A binder for this site on a nucleotidyltransferase from Candidatus Shapirobacteria faces a mixed chemical problem. The surface is largely helical, with hydrophobic side chains lying among lysines and a glutamate, so the binder must cover nonpolar patches while accommodating charges of both signs.

The target sequence: MYNGDRKVSKKDLIIAKEYLLWLKKNGVRFNKGYIFGSRAKGTARKDSDLDICIVSDDFGKDLHDQRVELMNLSMKISDIIEPHPMTTVDFNDKYNTLAYEVKKWGVVV

The starting antibody Fv: VH: EVQLVESGGGVVQPGGSLRLSCAASGFSIKDDYVHWVRQAPGKGLEWVSVIFTILKVQYYADSVKGRFSISRDDSKNSLYLQMNSLRTEDTALYYCAKLKFLGVDVDDDDEEDEDVWGQGTTVTVSS VL: QSVLTQPPSASGTPGQRVTISCSGSSSNIGDDDINWYQQLPGTAPKLLIYSNNKRPSGVPDRFSGSKSGTSASLAISGLQSEDEADYYCAAVDIHGVTVFGGGTKLTVL

Predicted complex (target, then binder):
């Protein structure tokens, strides 16, 4: 079961926030961004990625290219960012294990 | 203990310039967002400016855009506000403040993400 | 630029519940997090409520915040004489750009 309130380090929060701002400045439209994974659960190692889920209706069938674009944009902010683009449909799919993890453990940015 | 101390206020004529300083202690200014906020005598709070830590993008209130410039010196752990083309309506008590502006709980809720304000430095623009 | 409207004054007697409103638009209150600040006479402002309804450590639970549509509200229950202060709402966007309301002077009778 959960171990109380989920917390994210201030450093990771700032990185995620400035990444989302940078995406917006570069024309990426999205509804919400979430920090998830080990850094949201409090199990991160020093070398762990900063997993960021970006939920947008504009993501879809070209998801690989969209993830590559998001990775390229992350280089301005931090090399630890691991972006995960997701559509609103996938985010609301109860059988999507990534969406389940983001909804359960994620920290909205 | 996290502290912010403003300085550099004074009396200046319209059209003049003034540079405010904000010395931070108890945290690294490169790791946080510190804002300028002002309060005219007998008036409410007005946000003035912020500079981002990584992108170093600068944001300004419309009332000061083009006249004020925010900067940061990480080696001195200090924030600055260069004020040019000063007007009488710029007369105010100027605060630097570490503002909490996202609703996300952080790991260390004692010191890292608390709201911190300095005592302010007074700027008077009059002929 | 966004405008946040507060009543210029409010009053109550010790023990009463007082509510201070903050009216805006869908583009600021609807989209942005709302903070509330308390400013005691001759002092710097102090954060009272963040993220619409959360209290920092050390703020009594008799202070509460809410947001609905284009309005936000600060409620003070069990009013005490030391609550006499100016109160400001603030809308904070994802960039950290902040708009303060005009302030409400609370008098404790």

All structures and changes in binding described here are computed predictions, not experimental observations. Numbering is sequential along each chain. Binder residues are marked heavy or light, and unmarked residues belong to the target. Each variant is built on and compared with the reference, the best design so far.

## Variant 1: heavy 32 and 55

Heavy D32F replaces a salt-bridge partner of K10. Heavy L55Y replaces a leucine that packs against E18, L21, W22, K76 and I77. Provided both are present, the binder's hold is predicted to loosen greatly. No reliable pose emerges, so lost charge pairing and excess bulk are only possible explanations.

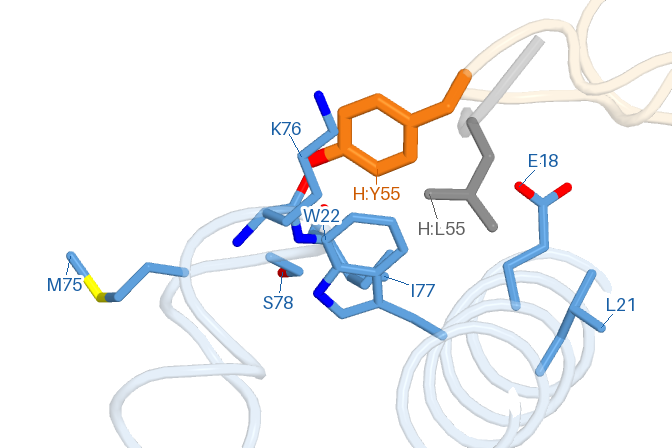
Heavy L55Y near E18, L21, W22, K76 and I77, overlaid on the earlier pose, with the old side chain gray, the new orange and target residues blue. Throughout, dashed lines are the polar contacts of just the one model drawn; the text counts only contacts that most of the models share.

## Variant 2: heavy 33 and 101

Heavy Y33L removes a tyrosine that lies against I14 and hydrogen-bonds to E18, while heavy F101Y alters a ring resting on K17. With these mutations, predicted binding comes out weaker. The pose is uncertain. Leucine cannot supply the tyrosine's hydrogen bond, but either change could be responsible.

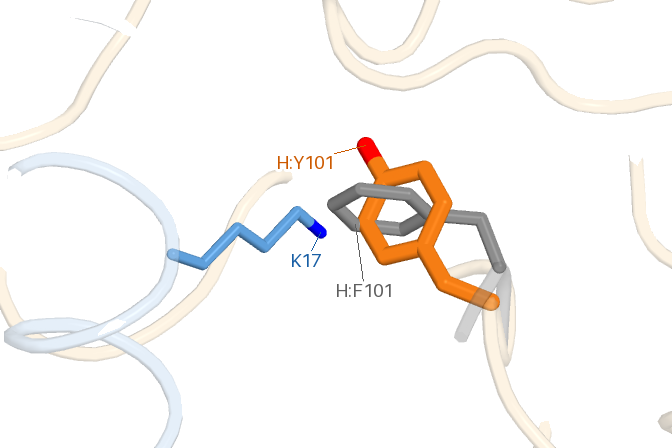
Heavy F101Y beside K17, overlaid on the earlier pose.

## Variant 3: heavy 52 and 105

Heavy F52R replaces a ring touching E18 and L21, and heavy D105T an aspartate that grazes R6, K7 and V8. Computed affinity is far lower than the reference's, with no dependable pose. Both mutations make the binder more positive, which may suit this lysine-rich site poorly.

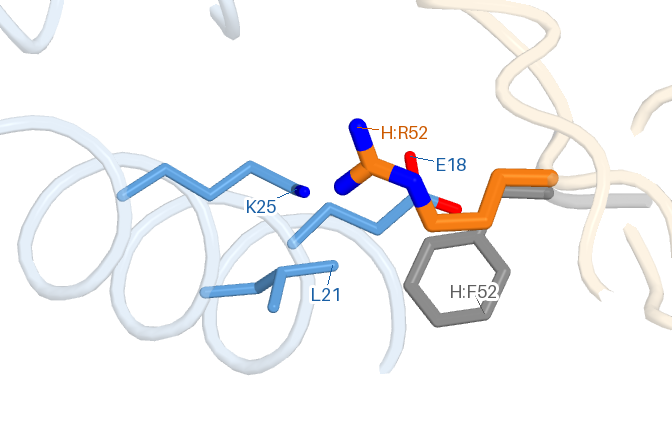
Heavy F52R near E18, L21 and K25, overlaid on the earlier pose.

## Variant 4: heavy 54 and 107

Heavy I54L reshapes a side chain packed against I15, E18 and I77, and heavy D107H changes one that brushes K7 and V8. Should both be made, recognition is expected to deteriorate. The pose is again unresolved, so contacts offer no explanation.

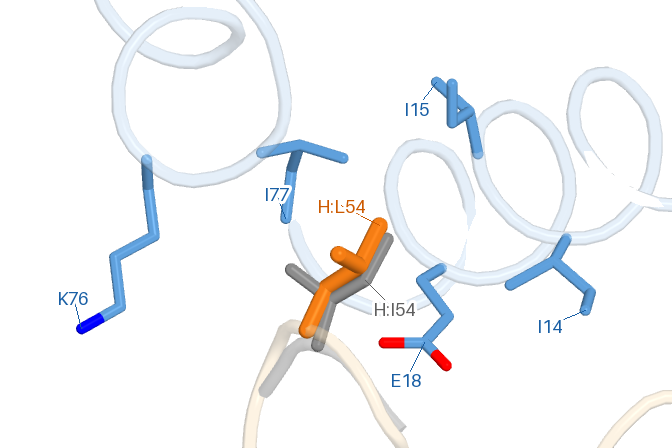
Heavy I54L among I14, I15, E18, K76 and I77.

## Variant 5: heavy 54

Heavy I54V shortens that same isoleucine by one carbon. Next to the reference, this variant is predicted to bind worse. Although its pose is uncertain, the mutation stands alone, suggesting that isoleucine's full reach matters.

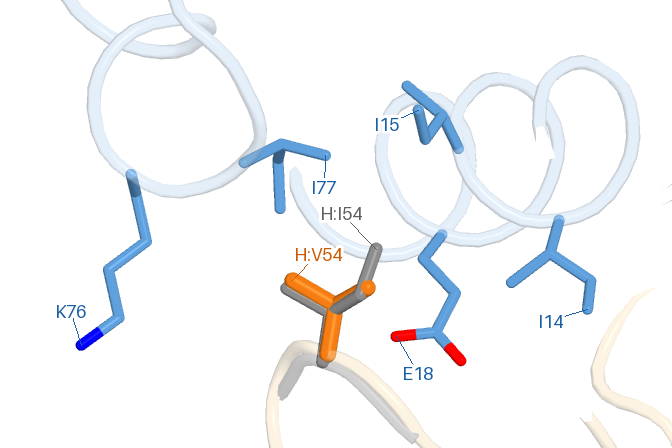
Heavy I54V among I14, I15, E18, K76 and I77.

## Variant 6: heavy 57 and 106

Heavy V57E and heavy V106T replace valines lying against K25 and K10, respectively. If we introduce both, we see tighter predicted binding, and this variant becomes the reference. Heavy E57 keeps its packing and adds a salt bridge to K25, while heavy T106 still touches K10. Heavy D107 and heavy D108 now contact K7 and S9, respectively. The new charge pair is a plausible cause, though neither mutation is tested alone.

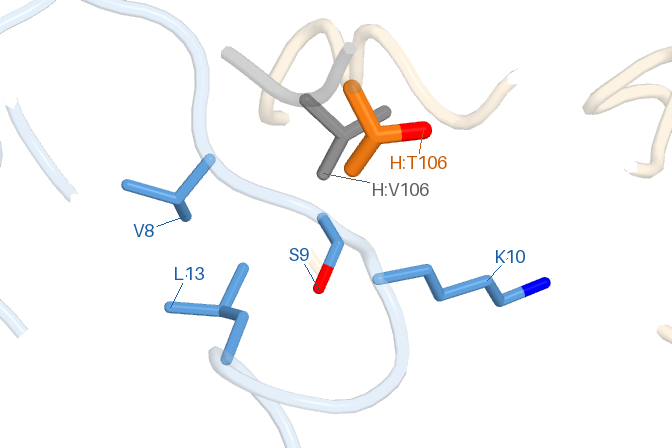
Heavy V106T near V8, S9, K10 and L13.

## Variant 7: heavy 55 and 102

Heavy L55V shortens the leucine spanning E18, L21, W22, K76 and I77, and heavy L102A trims one touching L13. Provided both are present, the modelled hold loosens. The valine keeps a backbone hydrogen bond to E18 but packs only against W22, and the alanine makes no lasting contact. Lost hydrophobic packing at either position could explain this.

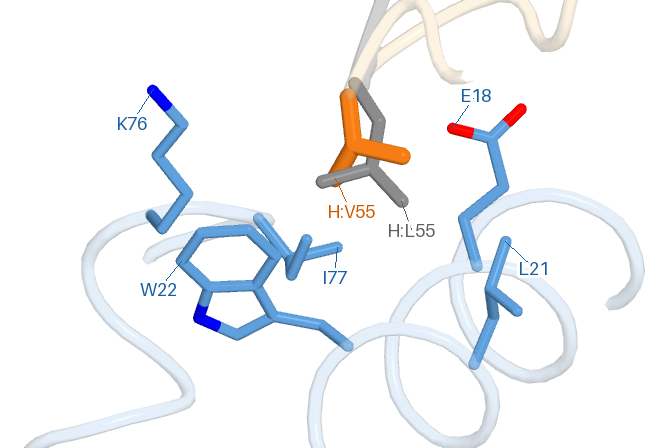
Heavy L55V near E18, L21, W22, K76 and I77.

## Variant 8: heavy 103 and 107

Heavy G103P replaces a glycine with no stable contact, and heavy D107G removes a side chain resting on K7. With these, predicted binding comes out about equal, and the reference stays. The proline only skims K17 and V108, and the glycine loses touch with the target, suggesting that the K7 contact is worth little.

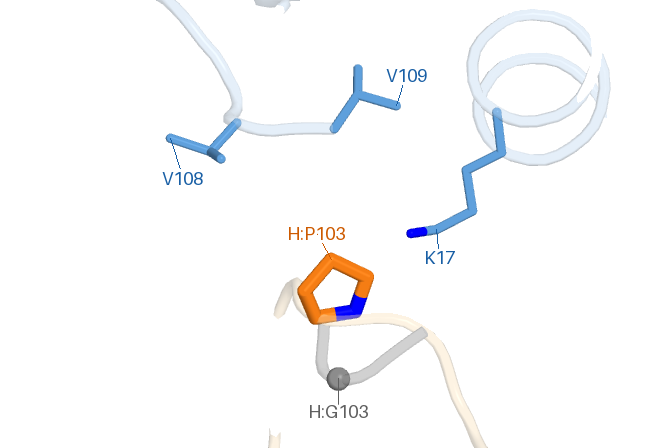
Heavy G103P near K17, V108 and V109, with the old binder overlaid on the new pose.

## Variant 9: heavy 54 and 55

Heavy I54V and heavy L55F alter the neighbors that together cover I15, E18, L21, W22, K76 and I77. Computed affinity is far lower. Both backbone hydrogen bonds to E18 survive, but the valine loses I15 and the phenylalanine loses L21. Valine was already unfavorable alone, and the ring may add a poor fit.

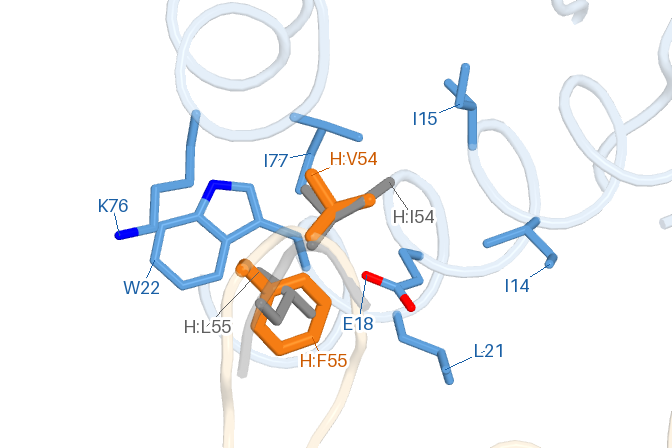
Heavy I54V and heavy L55F near I15, E18, L21, W22 and I77.

## Variant 10: heavy 54 and 55

Heavy I54L and heavy L55Y put different shapes against that same patch. Should both be made, predicted recognition deteriorates. The leucine misses I77, and the tyrosine loses both L21 and the backbone bond to E18. Shape appears to matter here as well as hydrophobicity.

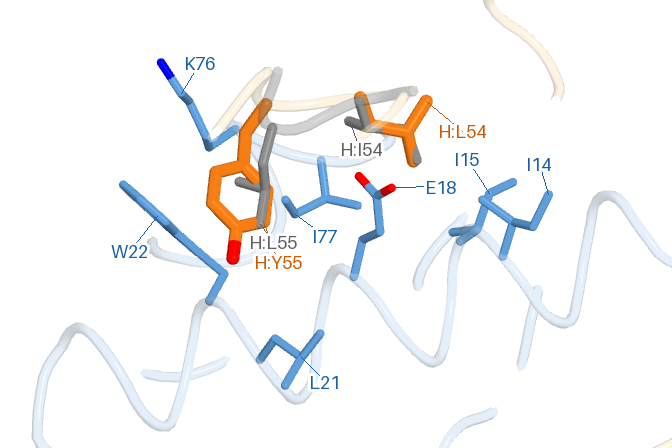
Heavy I54L and heavy L55Y near I15, E18, L21, W22 and I77.

## Variant 11: heavy 52

Heavy F52L replaces the ring lying against E18 and L21. Next to the reference, this variant is predicted to bind better, and it is carried forward. The leucine packs only against E18, while heavy D107 shifts from K7 to S9 and heavy D108 leaves S9. These contacts do not explain the gain, though a smaller side chain may let the loop settle more easily.

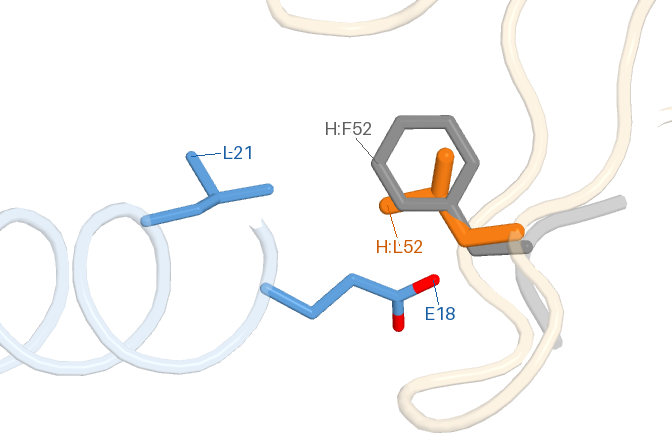
Heavy F52L beside E18 and L21.

## Variant 12: heavy 32 and 53

Heavy D32E lengthens the salt-bridge partner of K10. Heavy T53I replaces a threonine that hydrogen-bonds to E18 through both side chain and backbone. If we introduce both, computed binding tightens, giving a new reference. The salt bridge and backbone bond persist, and the isoleucine trades the hydroxyl's bond for packing against I14. Nearby, heavy L102 gains L13 as heavy F101 leaves L13 and I14. Better hydrophobic cover may help, but so may the longer acid.

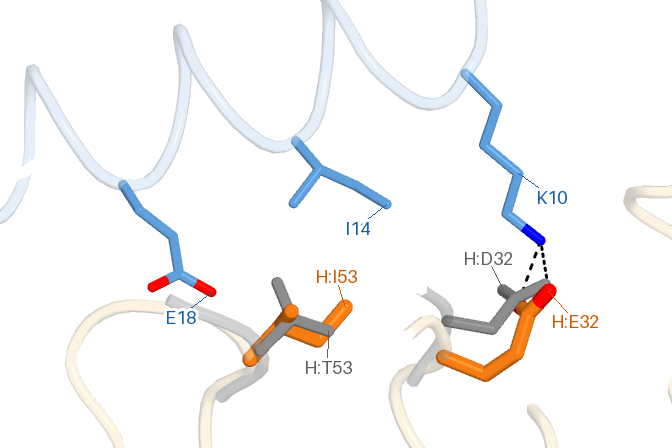
Heavy D32E and heavy T53I with K10, I14 and E18.

## Variant 13: heavy 107

Heavy D107G removes an aspartate that now only grazes K7. Provided this mutation is present, the predicted hold stays about the same, and it is not kept. The glycine forms a backbone-to-backbone hydrogen bond with V8, which may simply offset whatever the acid contributed.

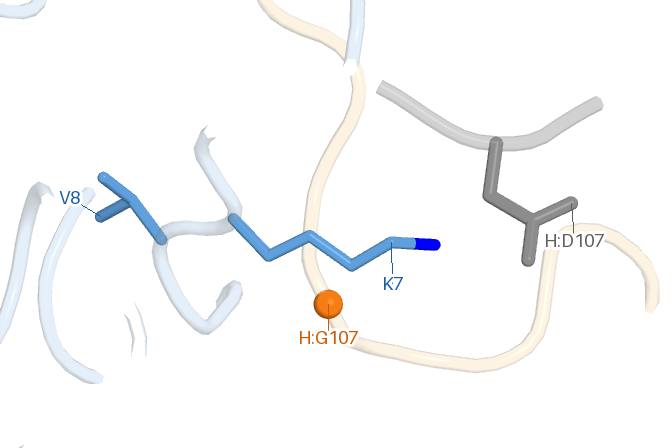
Heavy D107G near K7 and V8, with the old binder overlaid on the new pose.

## Variant 14: heavy 53

Heavy I53E puts an acid in place of the isoleucine that packs against I14 and bonds to E18 through its backbone. With it, predicted binding comes out far weaker. Both contacts remain, so the likely cause is chemical: a carboxylate now lies against a hydrophobic residue and near the like charge of E18.

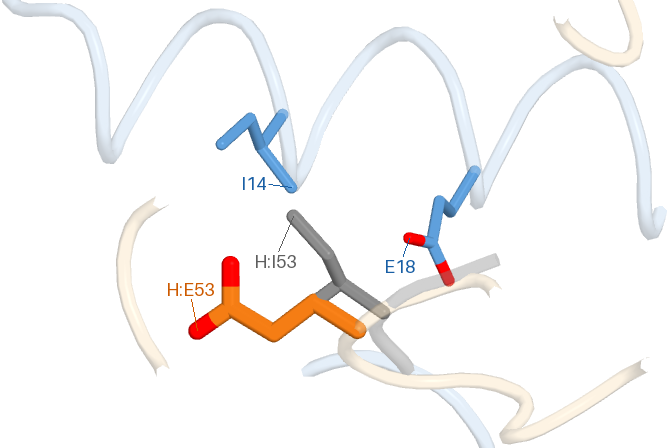
Heavy I53E beside I14 and E18.

## Variant 15: heavy 54 and 55

Heavy I54M replaces the isoleucine on I15, E18 and I77, and heavy L55G removes the side chain now on E18, W22, K76 and I77. Computed affinity is far lower. Methionine keeps the old contacts and also reaches K11, but glycine retains only its backbone bond. The uncovered patch around W22 is the likelier cause.

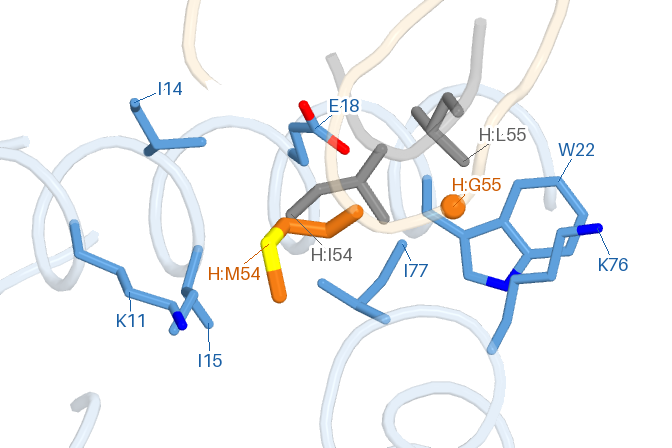
Heavy I54M and heavy L55G near K11, I15, E18, W22, K76 and I77.

## Variant 16: heavy 31

Heavy D31S changes an aspartate in slight contact with I14. Should it be made, recognition is expected to continue essentially unaltered, so the reference stays. Serine is equally marginal, suggesting a peripheral position, and a new contact between light I94 and L21 brings no evident gain.

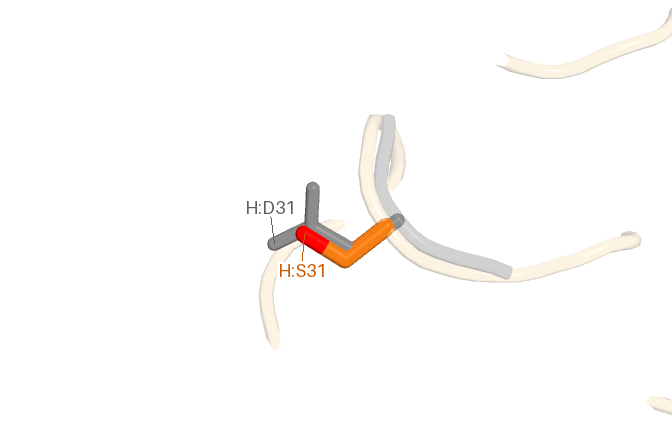
Heavy D31S, with no target residue close enough to be drawn.

## Variant 17: heavy 104 and light 94

Heavy V104M replaces a valine packed against L13 and V107, and light I94M an isoleucine skimming K17, L21 and V109. Next to the reference, this variant is predicted to bind about equally well, and it is not kept. Heavy M104 retains L13 but loses V107, while light M94 packs against L20 and L21. Gains and losses may cancel.

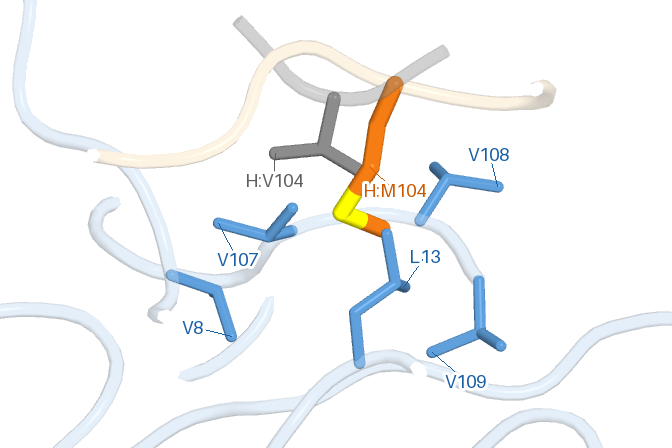
Heavy V104M near V8, L13, V107, V108 and V109.

## What the target wants

The best design is variant 12, which carries heavy D32E, F52L, T53I, V57E and V106T. It has a confidently modelled interface and is predicted to bind far better than the start.

Its sequences: VH: EVQLVESGGGVVQPGGSLRLSCAASGFSIKDEYVHWVRQAPGKGLEWVSVILIILKEQYYADSVKGRFSISRDDSKNSLYLQMNSLRTEDTALYYCAKLKFLGVDTDDDDEEDEDVWGQGTTVTVSS VL: QSVLTQPPSASGTPGQRVTISCSGSSSNIGDDDINWYQQLPGTAPKLLIYSNNKRPSGVPDRFSGSKSGTSASLAISGLQSEDEADYYCAAVDIHGVTVFGGGTKLTVL

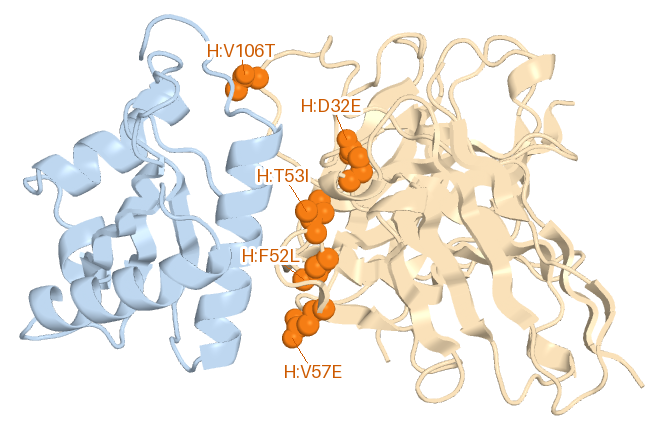
The final complex, with the target pale blue, the binder pale orange and side chains that differ from the start as orange spheres.

The predictions favor an aliphatic heavy CDR2 gathered around E18. Leucine is preferred to phenylalanine at heavy 52, and isoleucine at heavy 53 covers I14. Isoleucine at heavy 54 reaches I15 and I77, while leucine at heavy 55 covers W22, K76 and I77. E18 accepts hydrogen bonds from this loop's backbone and from heavy Y33.

Around that core, the favored design pairs acids with lysines: heavy E57 with K25, and heavy E32 and heavy D113 with K10. Heavy F101, heavy L102 and heavy V104 add nonpolar packing around K17, L13 and V107. Heavy 31 and heavy 107 appear tolerant of small residues.

The predictions argue against an acid at heavy 53 and valine at heavy 54. With less certainty, since these mutations came in pairs, they also disfavor other replacements at heavy 54, smaller or aromatic residues at heavy 55, arginine at heavy 52, and giving up the acid at heavy 32 or the tyrosine at heavy 33.